User: Here is the target, a clostridial ClpX-type ZB domain-containing protein: MPHCKKCGRPLEPIEIALTKKLINRASTEYMCLTCLSDFFKVSEQLLLDKAEEFRKQGCGLFTSFPQ
And the starting nanobody: QVQLVESGGGLVQAGGSLRLSCAASGSTSGIYSMGWYRQAPGKQREVVATSILFGITNYADSVKGRFTISRDNDKNTVDLQMNNLKPEDTADYYCRAEQFRGRFTSEAYWGQGTQVTVSS

Computed backbone of the complex, before any changes:
């Protein structure tokens, strides 16, 4: 089970997908939503909204999540 | 190293418009954020607007609806369209960029600034 590189909490698939999309598709280290929010200085909700936009646009990183 | 060069500042009457531009040069791979900050005399520097990857933008409440940030990642430029300017917008405007340094860390770079003066 992957864990957040910064805080160590277990990760949900959407957090892995957001790390890959926003930082590096090939990344093998990931951050949770809170740490991504802190890194990019945007709200967690904005990141979740953006993930939904990516999913609707057909990005494969986001197509297998329950909503 | 990343160098940021601002342009477009000047004197304008209240209600007018200006467009600021900032160009990044040097080792620009990995820049994920570009934005504008301002500092009025005797005040602390404050965020005006930022643009990160994929069209994600944030604005200070005081400029929402009047200012628009736009970014061209191919040219490594960020522009600030400033409409309906007010005397309170008078400040030095600084471009800032953030660049990935790996292991979820980053480095920030600042331009030298461009003065905007809004007369009543």
């Amino acid at each position: 089970m992957p864990h957040c590189k910064k805080c160590g909490r277990p990760l949900e698939p959407i957090e892995i997908a957001l790390t890959k999309k926003l930082i590096n598709r090939a990344s093998t280290e990931y951050m949770c939503l809170t740490c991504l929010s802190d890194f990019f200085k945007v709200s967690e909700q904005l990141l979740l909204d953006k993930a939904e936009e990516f999913r609707k646009q057909g990005c494969g990183l986001f197509t297998s999540f329950p909503q | 190293q990343v160098q940021l060069v601002e342009s477009g500042g000047g004197l304008v009457q209240a209600g007018g418009s200006l467009r600021l531009s900032c160009a990044a040069s040097g080792s620009t791979s990995g820049i994920y954020s570009m934005g504008w900050y301002r500092q009025a005399p005797g005040k602390q520097r404050e965020v005006v607007a930022t643009s990160i990857l994929f069209g994600i933008t944030n604005y200070a409440d005081s400029v929402k609806g009047r200012f628009t940030i736009s970014r061209d990642n191919d040219k490594n430029t960020v522009d600030l369209q400033m409409n309906n300017l007010k005397p309170e917008d008078t400040a030095d405007y600084y471009c800032r960029a953030e660049q990935f340094r790996g292991r979820f860390t980053s480095e920030a770079y600042w331009g030298q600034g461009t003065q905007v003066t809004v007369s009543s």
Where do they meet?

Expert: On a largely hydrophobic, helical patch including target Leu22, Ile23, Phe39, Phe40 and Leu46, bordered by lysines. Every structure and every gain, loss or tie here is computed, not measured. Numbering is sequential along each chain. Mutations are in the nanobody, and each variant is compared with the template, the best design so far.

User: In CDR1, Tyr32 packs against target Phe39 and Phe40. Is Tyr32→Arg a tighter or looser binder?

Expert: Looser, by prediction, with no reliable pose. A flexible, charged chain probably suits those phenylalanines less than a ring does.

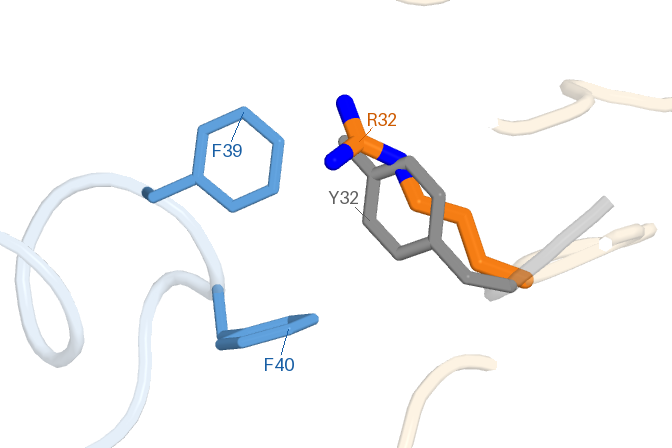
Tyr32→Arg beside target Phe39 and Phe40, with the old side chain gray, the new orange and target residues blue. Here and below, any dashes link polar atoms that lie close in one sampled model; the discussion ignores those that don't recur across predictions.

User: CDR3's Phe104 touches target Lys5, Thr19, Ile23, Glu29, Tyr30 and Met31. True or false: Phe104→Glu binds less tightly.

Expert: True, as modelled. Its placement is uncertain, but burying a carboxylate in this partly greasy pocket is likely costly.

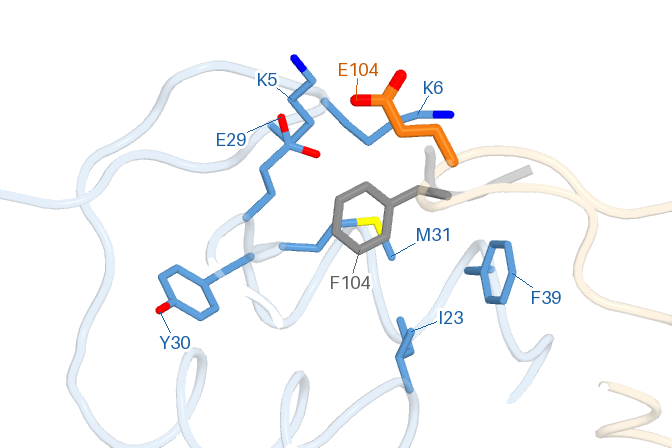
Phe104→Glu overlaid on the template's pose, near target Ile23, Tyr30 and Met31.

User: Phe100 rests on target Ile23, Phe39 and Phe40. Would I regret ordering Phe100→Leu with Phe104→Tyr?

Expert: Probably; predicted binding worsens, and no clear pose emerges. Losing one ring or adding a hydroxyl to the other could each disturb packing.

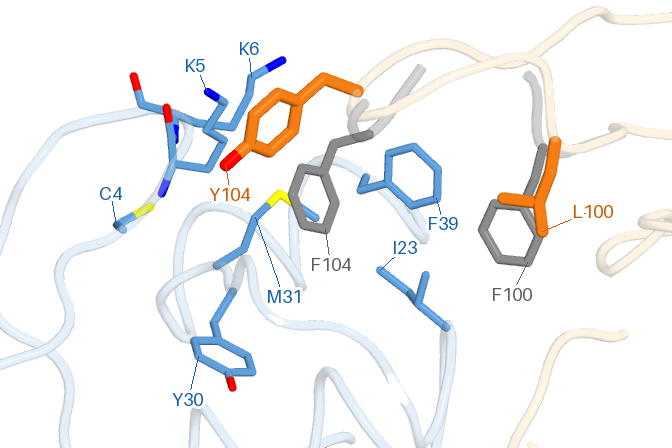
Phe100→Leu and Phe104→Tyr overlaid on the template's pose, near target Ile23, Met31 and Phe39.

User: Back to Tyr32, against target Phe39 and Phe40. Which way does Tyr32→Ala move binding?

Expert: Downward, in the prediction, without a dependable pose. A methyl group presumably covers too little of the phenylalanines.

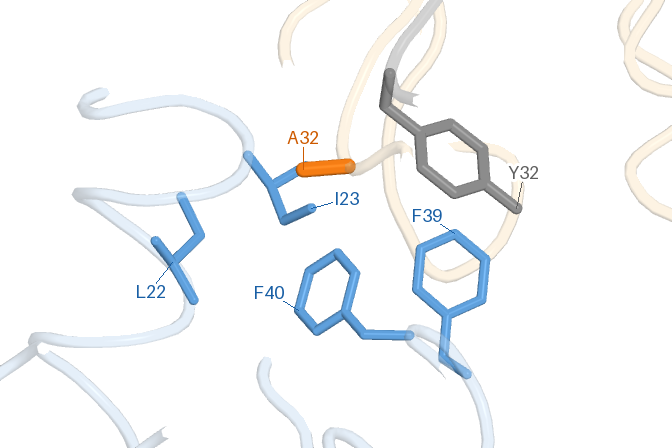
Tyr32→Ala near target Phe39 and Phe40.

User: In CDR2, Ile52 touches target Phe40. Binder Phe54 touches target Lys21, Leu22 and Phe54, with a backbone hydrogen bond to Lys50. Is Ile52→Pro with Phe54→Gly tighter or looser?

Expert: Predicted looser, with the pose unresolved. Proline constrains a backbone and glycine frees it, so either might distort the loop.

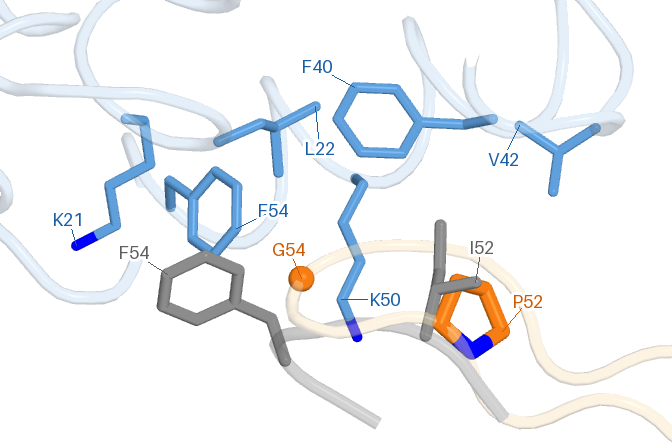
Ile52→Pro and Phe54→Gly overlaid on the template's pose, near target Leu22, Phe40 and Phe54.

User: Again at Tyr32, beside target Phe39 and Phe40, true or false: Tyr32→His binds less tightly.

Expert: False; it is predicted to bind more tightly and becomes the template. His32 keeps both contacts. Binder Ile52, Asn58 and Arg103 gain target Val42, Leu46 and Ile23 respectively, while Ile56 loses Leu46. A smaller ring may preserve the flat packing that arginine and alanine lack while letting the loops settle.

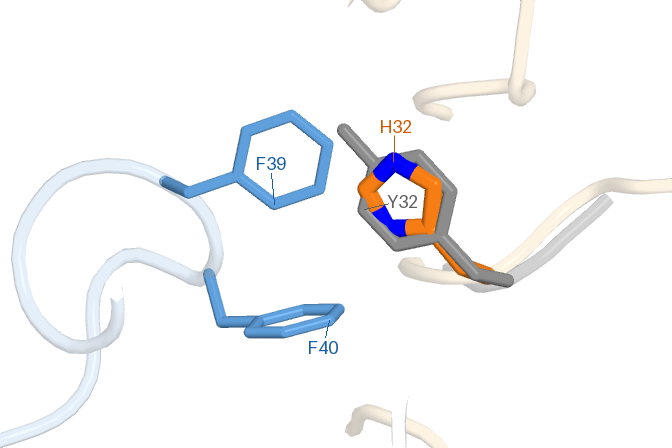
Tyr32→His beside target Phe39 and Phe40.

User: Gly55 has no steady target contact. Would I regret Gly55→Leu?

Expert: Probably; modelled binding declines. Leu55 only grazes target Lys21, Leu22, Lys50 and Phe54. Binder Leu53 gains target Leu22 and Phe40, and Ile56 gains Leu22, but Ile52 loses Val42 and binder Phe54 loses Lys21 and Leu22. In this setting, the loop seems to shift without enough compensation.

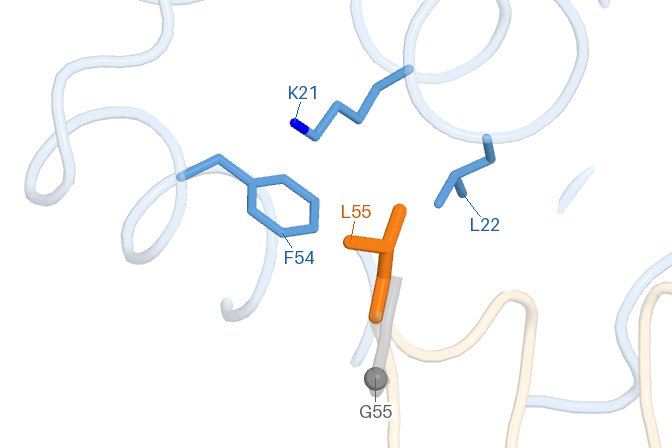
Gly55→Leu near target Lys21, Leu22 and Phe54, with the template overlaid on the variant's pose.

User: Ser33 just brushes target Phe40. What direction does binding take with Ser33→Tyr?

Expert: Sharply downward, by prediction, with no credible pose. There may be no room for so large a ring.

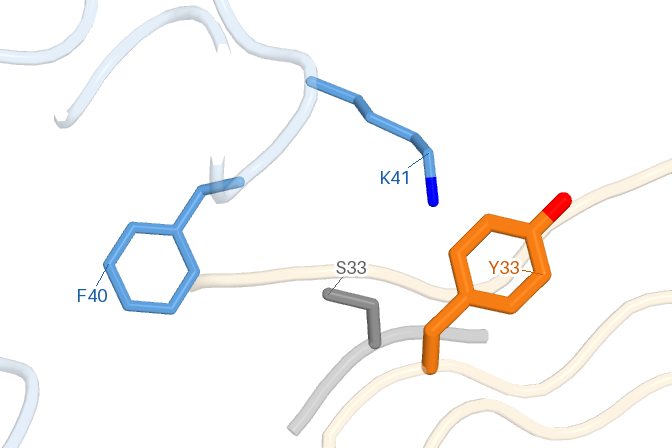
Ser33→Tyr near target Phe40 and Lys41.

User: Gly55 still lacks a steady partner, and Ile56 touches target Val42 and Lys50. Is Gly55→Leu with Ile56→Phe tighter or looser?

Expert: Predicted tighter, so both enter the template. Phe56 spans target Val42, Leu46, Leu47 and Lys50. Leu55 meets target Phe54, and its backbone hydrogen-bonds to Lys50. Leu53 gains target Leu22 and Phe40, while His32 loses Phe39 and binder Phe54 loses Lys21 and Leu22. Since Leu55 alone does worse, Phe56 makes the difference in this pairing, probably by filling a hydrophobic hollow.

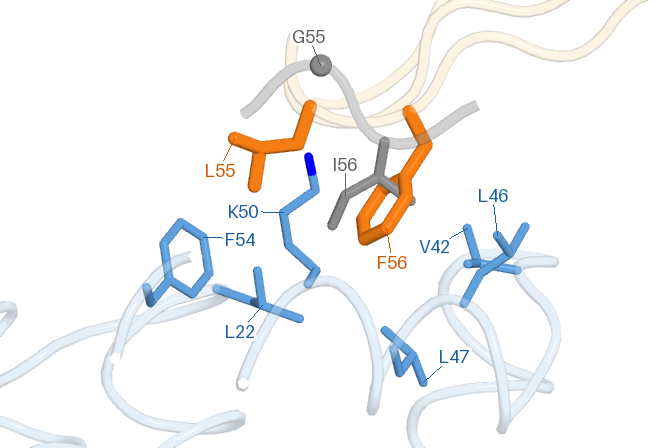
Gly55→Leu and Ile56→Phe near target Val42, Leu46, Leu47, Lys50 and Phe54.

User: Ser106 lies against target Phe39. True or false: Ser106→Lys binds less tightly.

Expert: False; predicted binding is roughly equal, so the template stays. Lys106 keeps the contact and hydrogen-bonds to that residue's backbone, perhaps only replacing bonds to water.

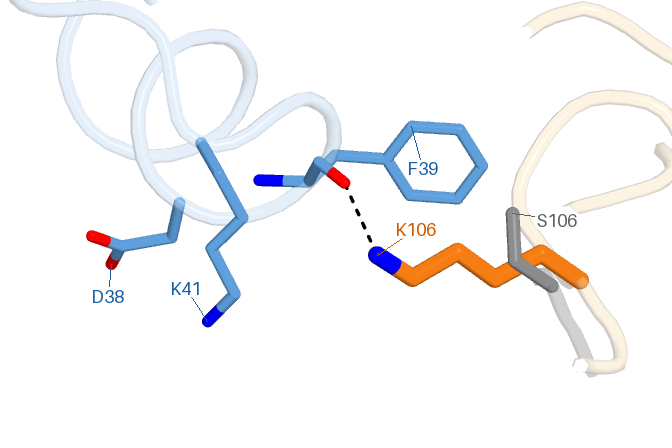
Ser106→Lys near target Asp38, Phe39 and Lys41.

User: Phe56 covers target Val42, Leu46, Leu47 and Lys50, while Thr105 skims target Lys6 and Phe39. Would I regret Phe56→Leu with Thr105→Gly?

Expert: Very likely; computed binding is far worse, and the pose is uncertain. Leucine may underfill the hollow, or glycine may slacken CDR3.

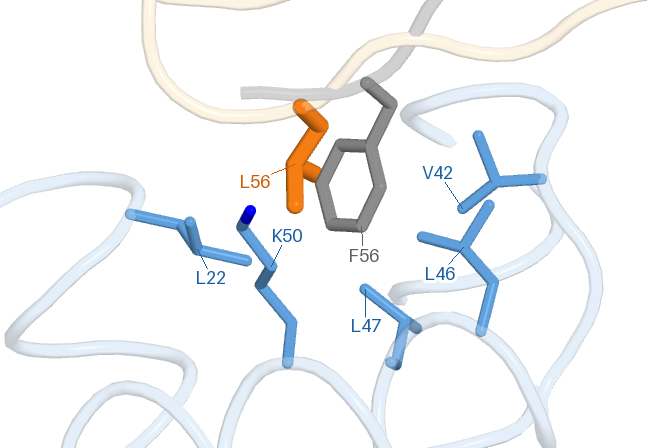
Phe56→Leu near target Val42, Leu46, Leu47 and Lys50.

User: Leu53 touches target Leu22 and Phe40, and Phe100 touches target Ile23, Phe39 and Phe40. Which way does binding go with Leu53→Pro and Phe100→Tyr?

Expert: Steeply downward, as modelled, with no trustworthy pose. Proline could bend CDR2, or the hydroxyl could end up buried without a partner; this variant cannot separate them.

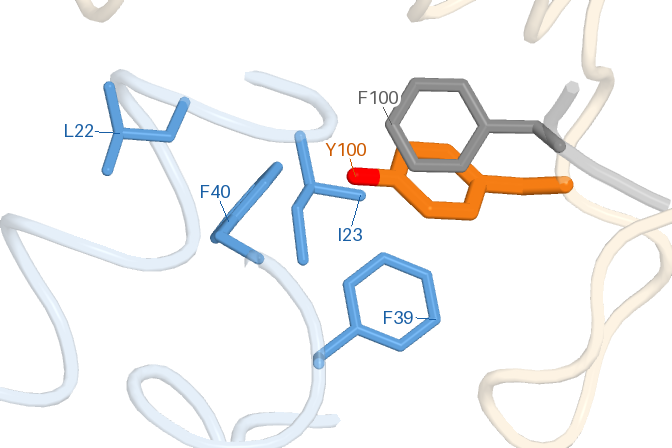
Phe100→Tyr near target Ile23, Phe39 and Phe40.

User: Ile52 contacts target Phe40 and Val42, while binder Phe54 now has no steady partner. Is Ile52→Val with Phe54→Asn tighter or looser?

Expert: Tighter, by prediction, making this the template. Val52 keeps both contacts and Asn54 makes no lasting ones, so contacts don't explain the gain. Valine may fit more neatly, or asparagine may suit an exposed turn, but neither is isolated.

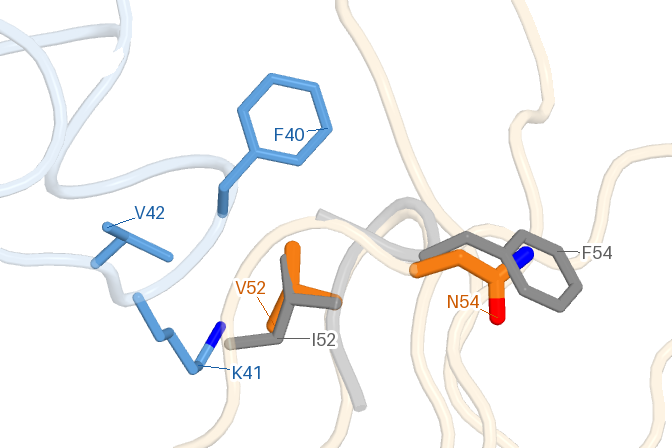
Ile52→Val and Phe54→Asn, with target Phe40, Lys41 and Val42.

User: Leu55 touches target Phe54, and Phe56 sits among target Val42, Leu46, Leu47 and Lys50. True or false: Leu55→Phe with Phe56→Ser binds less tightly.

Expert: True, and much less in the prediction, which finds no convincing pose. Serine would likely leave the hollow empty, though the bulkier Phe55 could contribute.

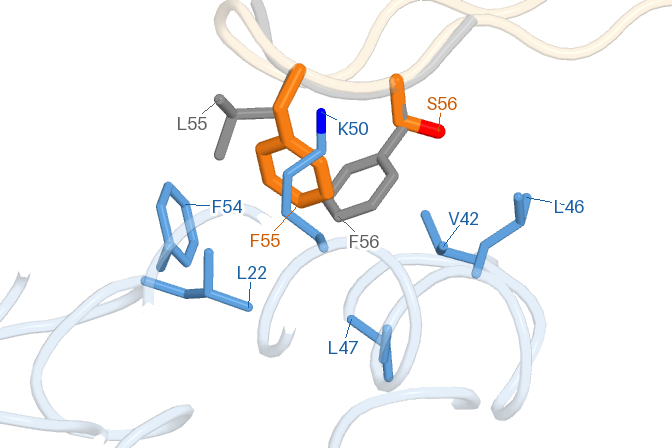
Leu55→Phe and Phe56→Ser overlaid on the template's pose, near target Leu46, Lys50 and Phe54.

User: Arg103 lies along target Ile23, Asn24 and Ser27. Would I regret Arg103→Ser?

Expert: Not really; expected binding is about unchanged, and the template keeps arginine. Ser103 has no steady contact, and Phe104 loses a backbone hydrogen bond to target Lys6. Those interactions apparently add little.

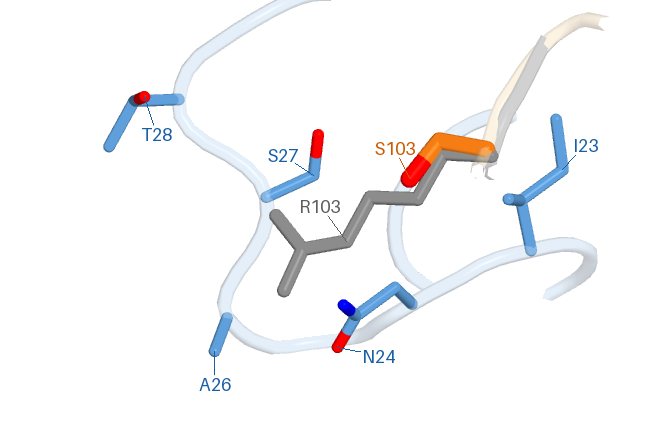
Arg103→Ser near target Ile23, Asn24 and Ser27.

User: Leu53 bridges target Leu22 and Phe40. Which way does Leu53→Val take binding?

Expert: Downward, as computed. Val53 keeps Phe40 but loses Leu22, probably because it is too short to reach both.

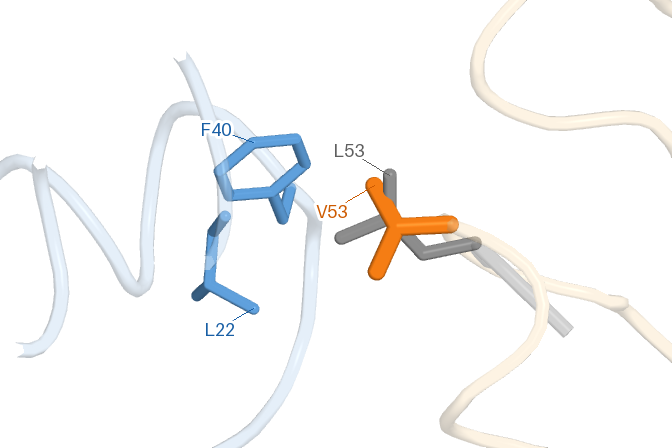
Leu53→Val near target Leu22 and Phe40.

User: Phe56 still contacts target Val42, Leu46, Leu47 and Lys50, and Arg103 target Ile23, Asn24 and Ser27. Is Phe56→Tyr with Arg103→Asn tighter or looser?

Expert: Predicted far looser. Tyr56 keeps the same neighbours, Asn103 has no steady contact, and Phe104 loses its bond to target Lys6. Ser103 brings those same losses harmlessly, so suspicion falls on Tyr56's hydroxyl in hydrophobic surroundings, though it is not tried alone.

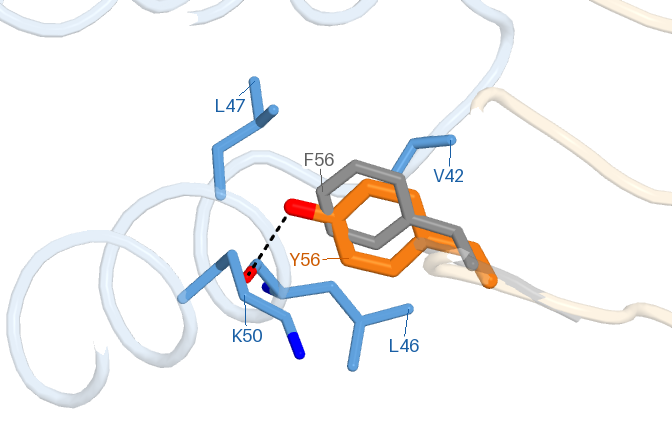
Phe56→Tyr among target Val42, Leu46, Leu47 and Lys50.

User: Which design is best overall?

Expert: The one carrying Tyr32→His, Ile52→Val, Phe54→Asn, Gly55→Leu and Ile56→Phe. It has a confidently modelled interface and is predicted to bind far better than the start: QVQLVESGGGLVQAGGSLRLSCAASGSTSGIHSMGWYRQAPGKQREVVATSVLNLFTNYADSVKGRFTISRDNDKNTVDLQMNNLKPEDTADYYCRAEQFRGRFTSEAYWGQGTQVTVSS

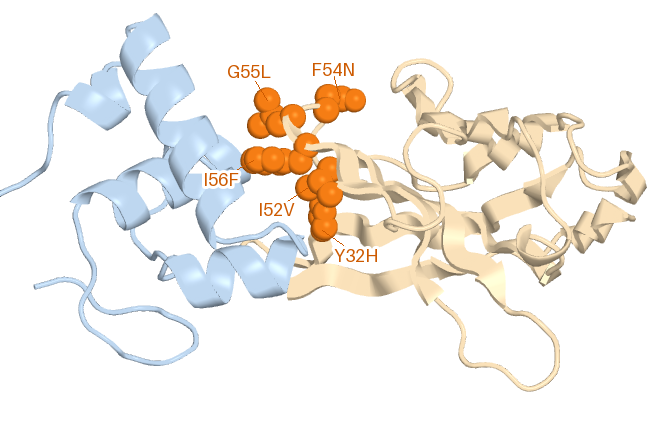
The final complex, with the target pale blue, the binder pale orange and mutated side chains as orange spheres.

User: What does this target want from a binder?

Expert: The predictions favor closely fitted hydrophobic side chains. Binder Phe56 fills the hollow at target Val42, Leu46, Leu47 and Lys50, Phe100 covers target Ile23, Phe39 and Phe40, and Phe104 occupies the pocket around target Thr19, Tyr30 and Met31. Every variant replacing one of these rings fares worse, even with tyrosine, although most carry a second mutation.

Around target Phe40, they favor a compact ring at binder position 32, a branched aliphatic residue at 52, and leucine's reach at 53. Leu55 against target Phe54 is favored only in the company of Phe56. Binder Glu98 retains a salt bridge to target Lys41, though its value is untested, and positions 103 and 106 tolerate the single changes tried.

They argue against charge at 104, arginine or alanine at 32, bulk at 33 and a shorter chain at 53, and more tentatively against proline in CDR2 or hydroxyls on the three anchoring phenylalanines.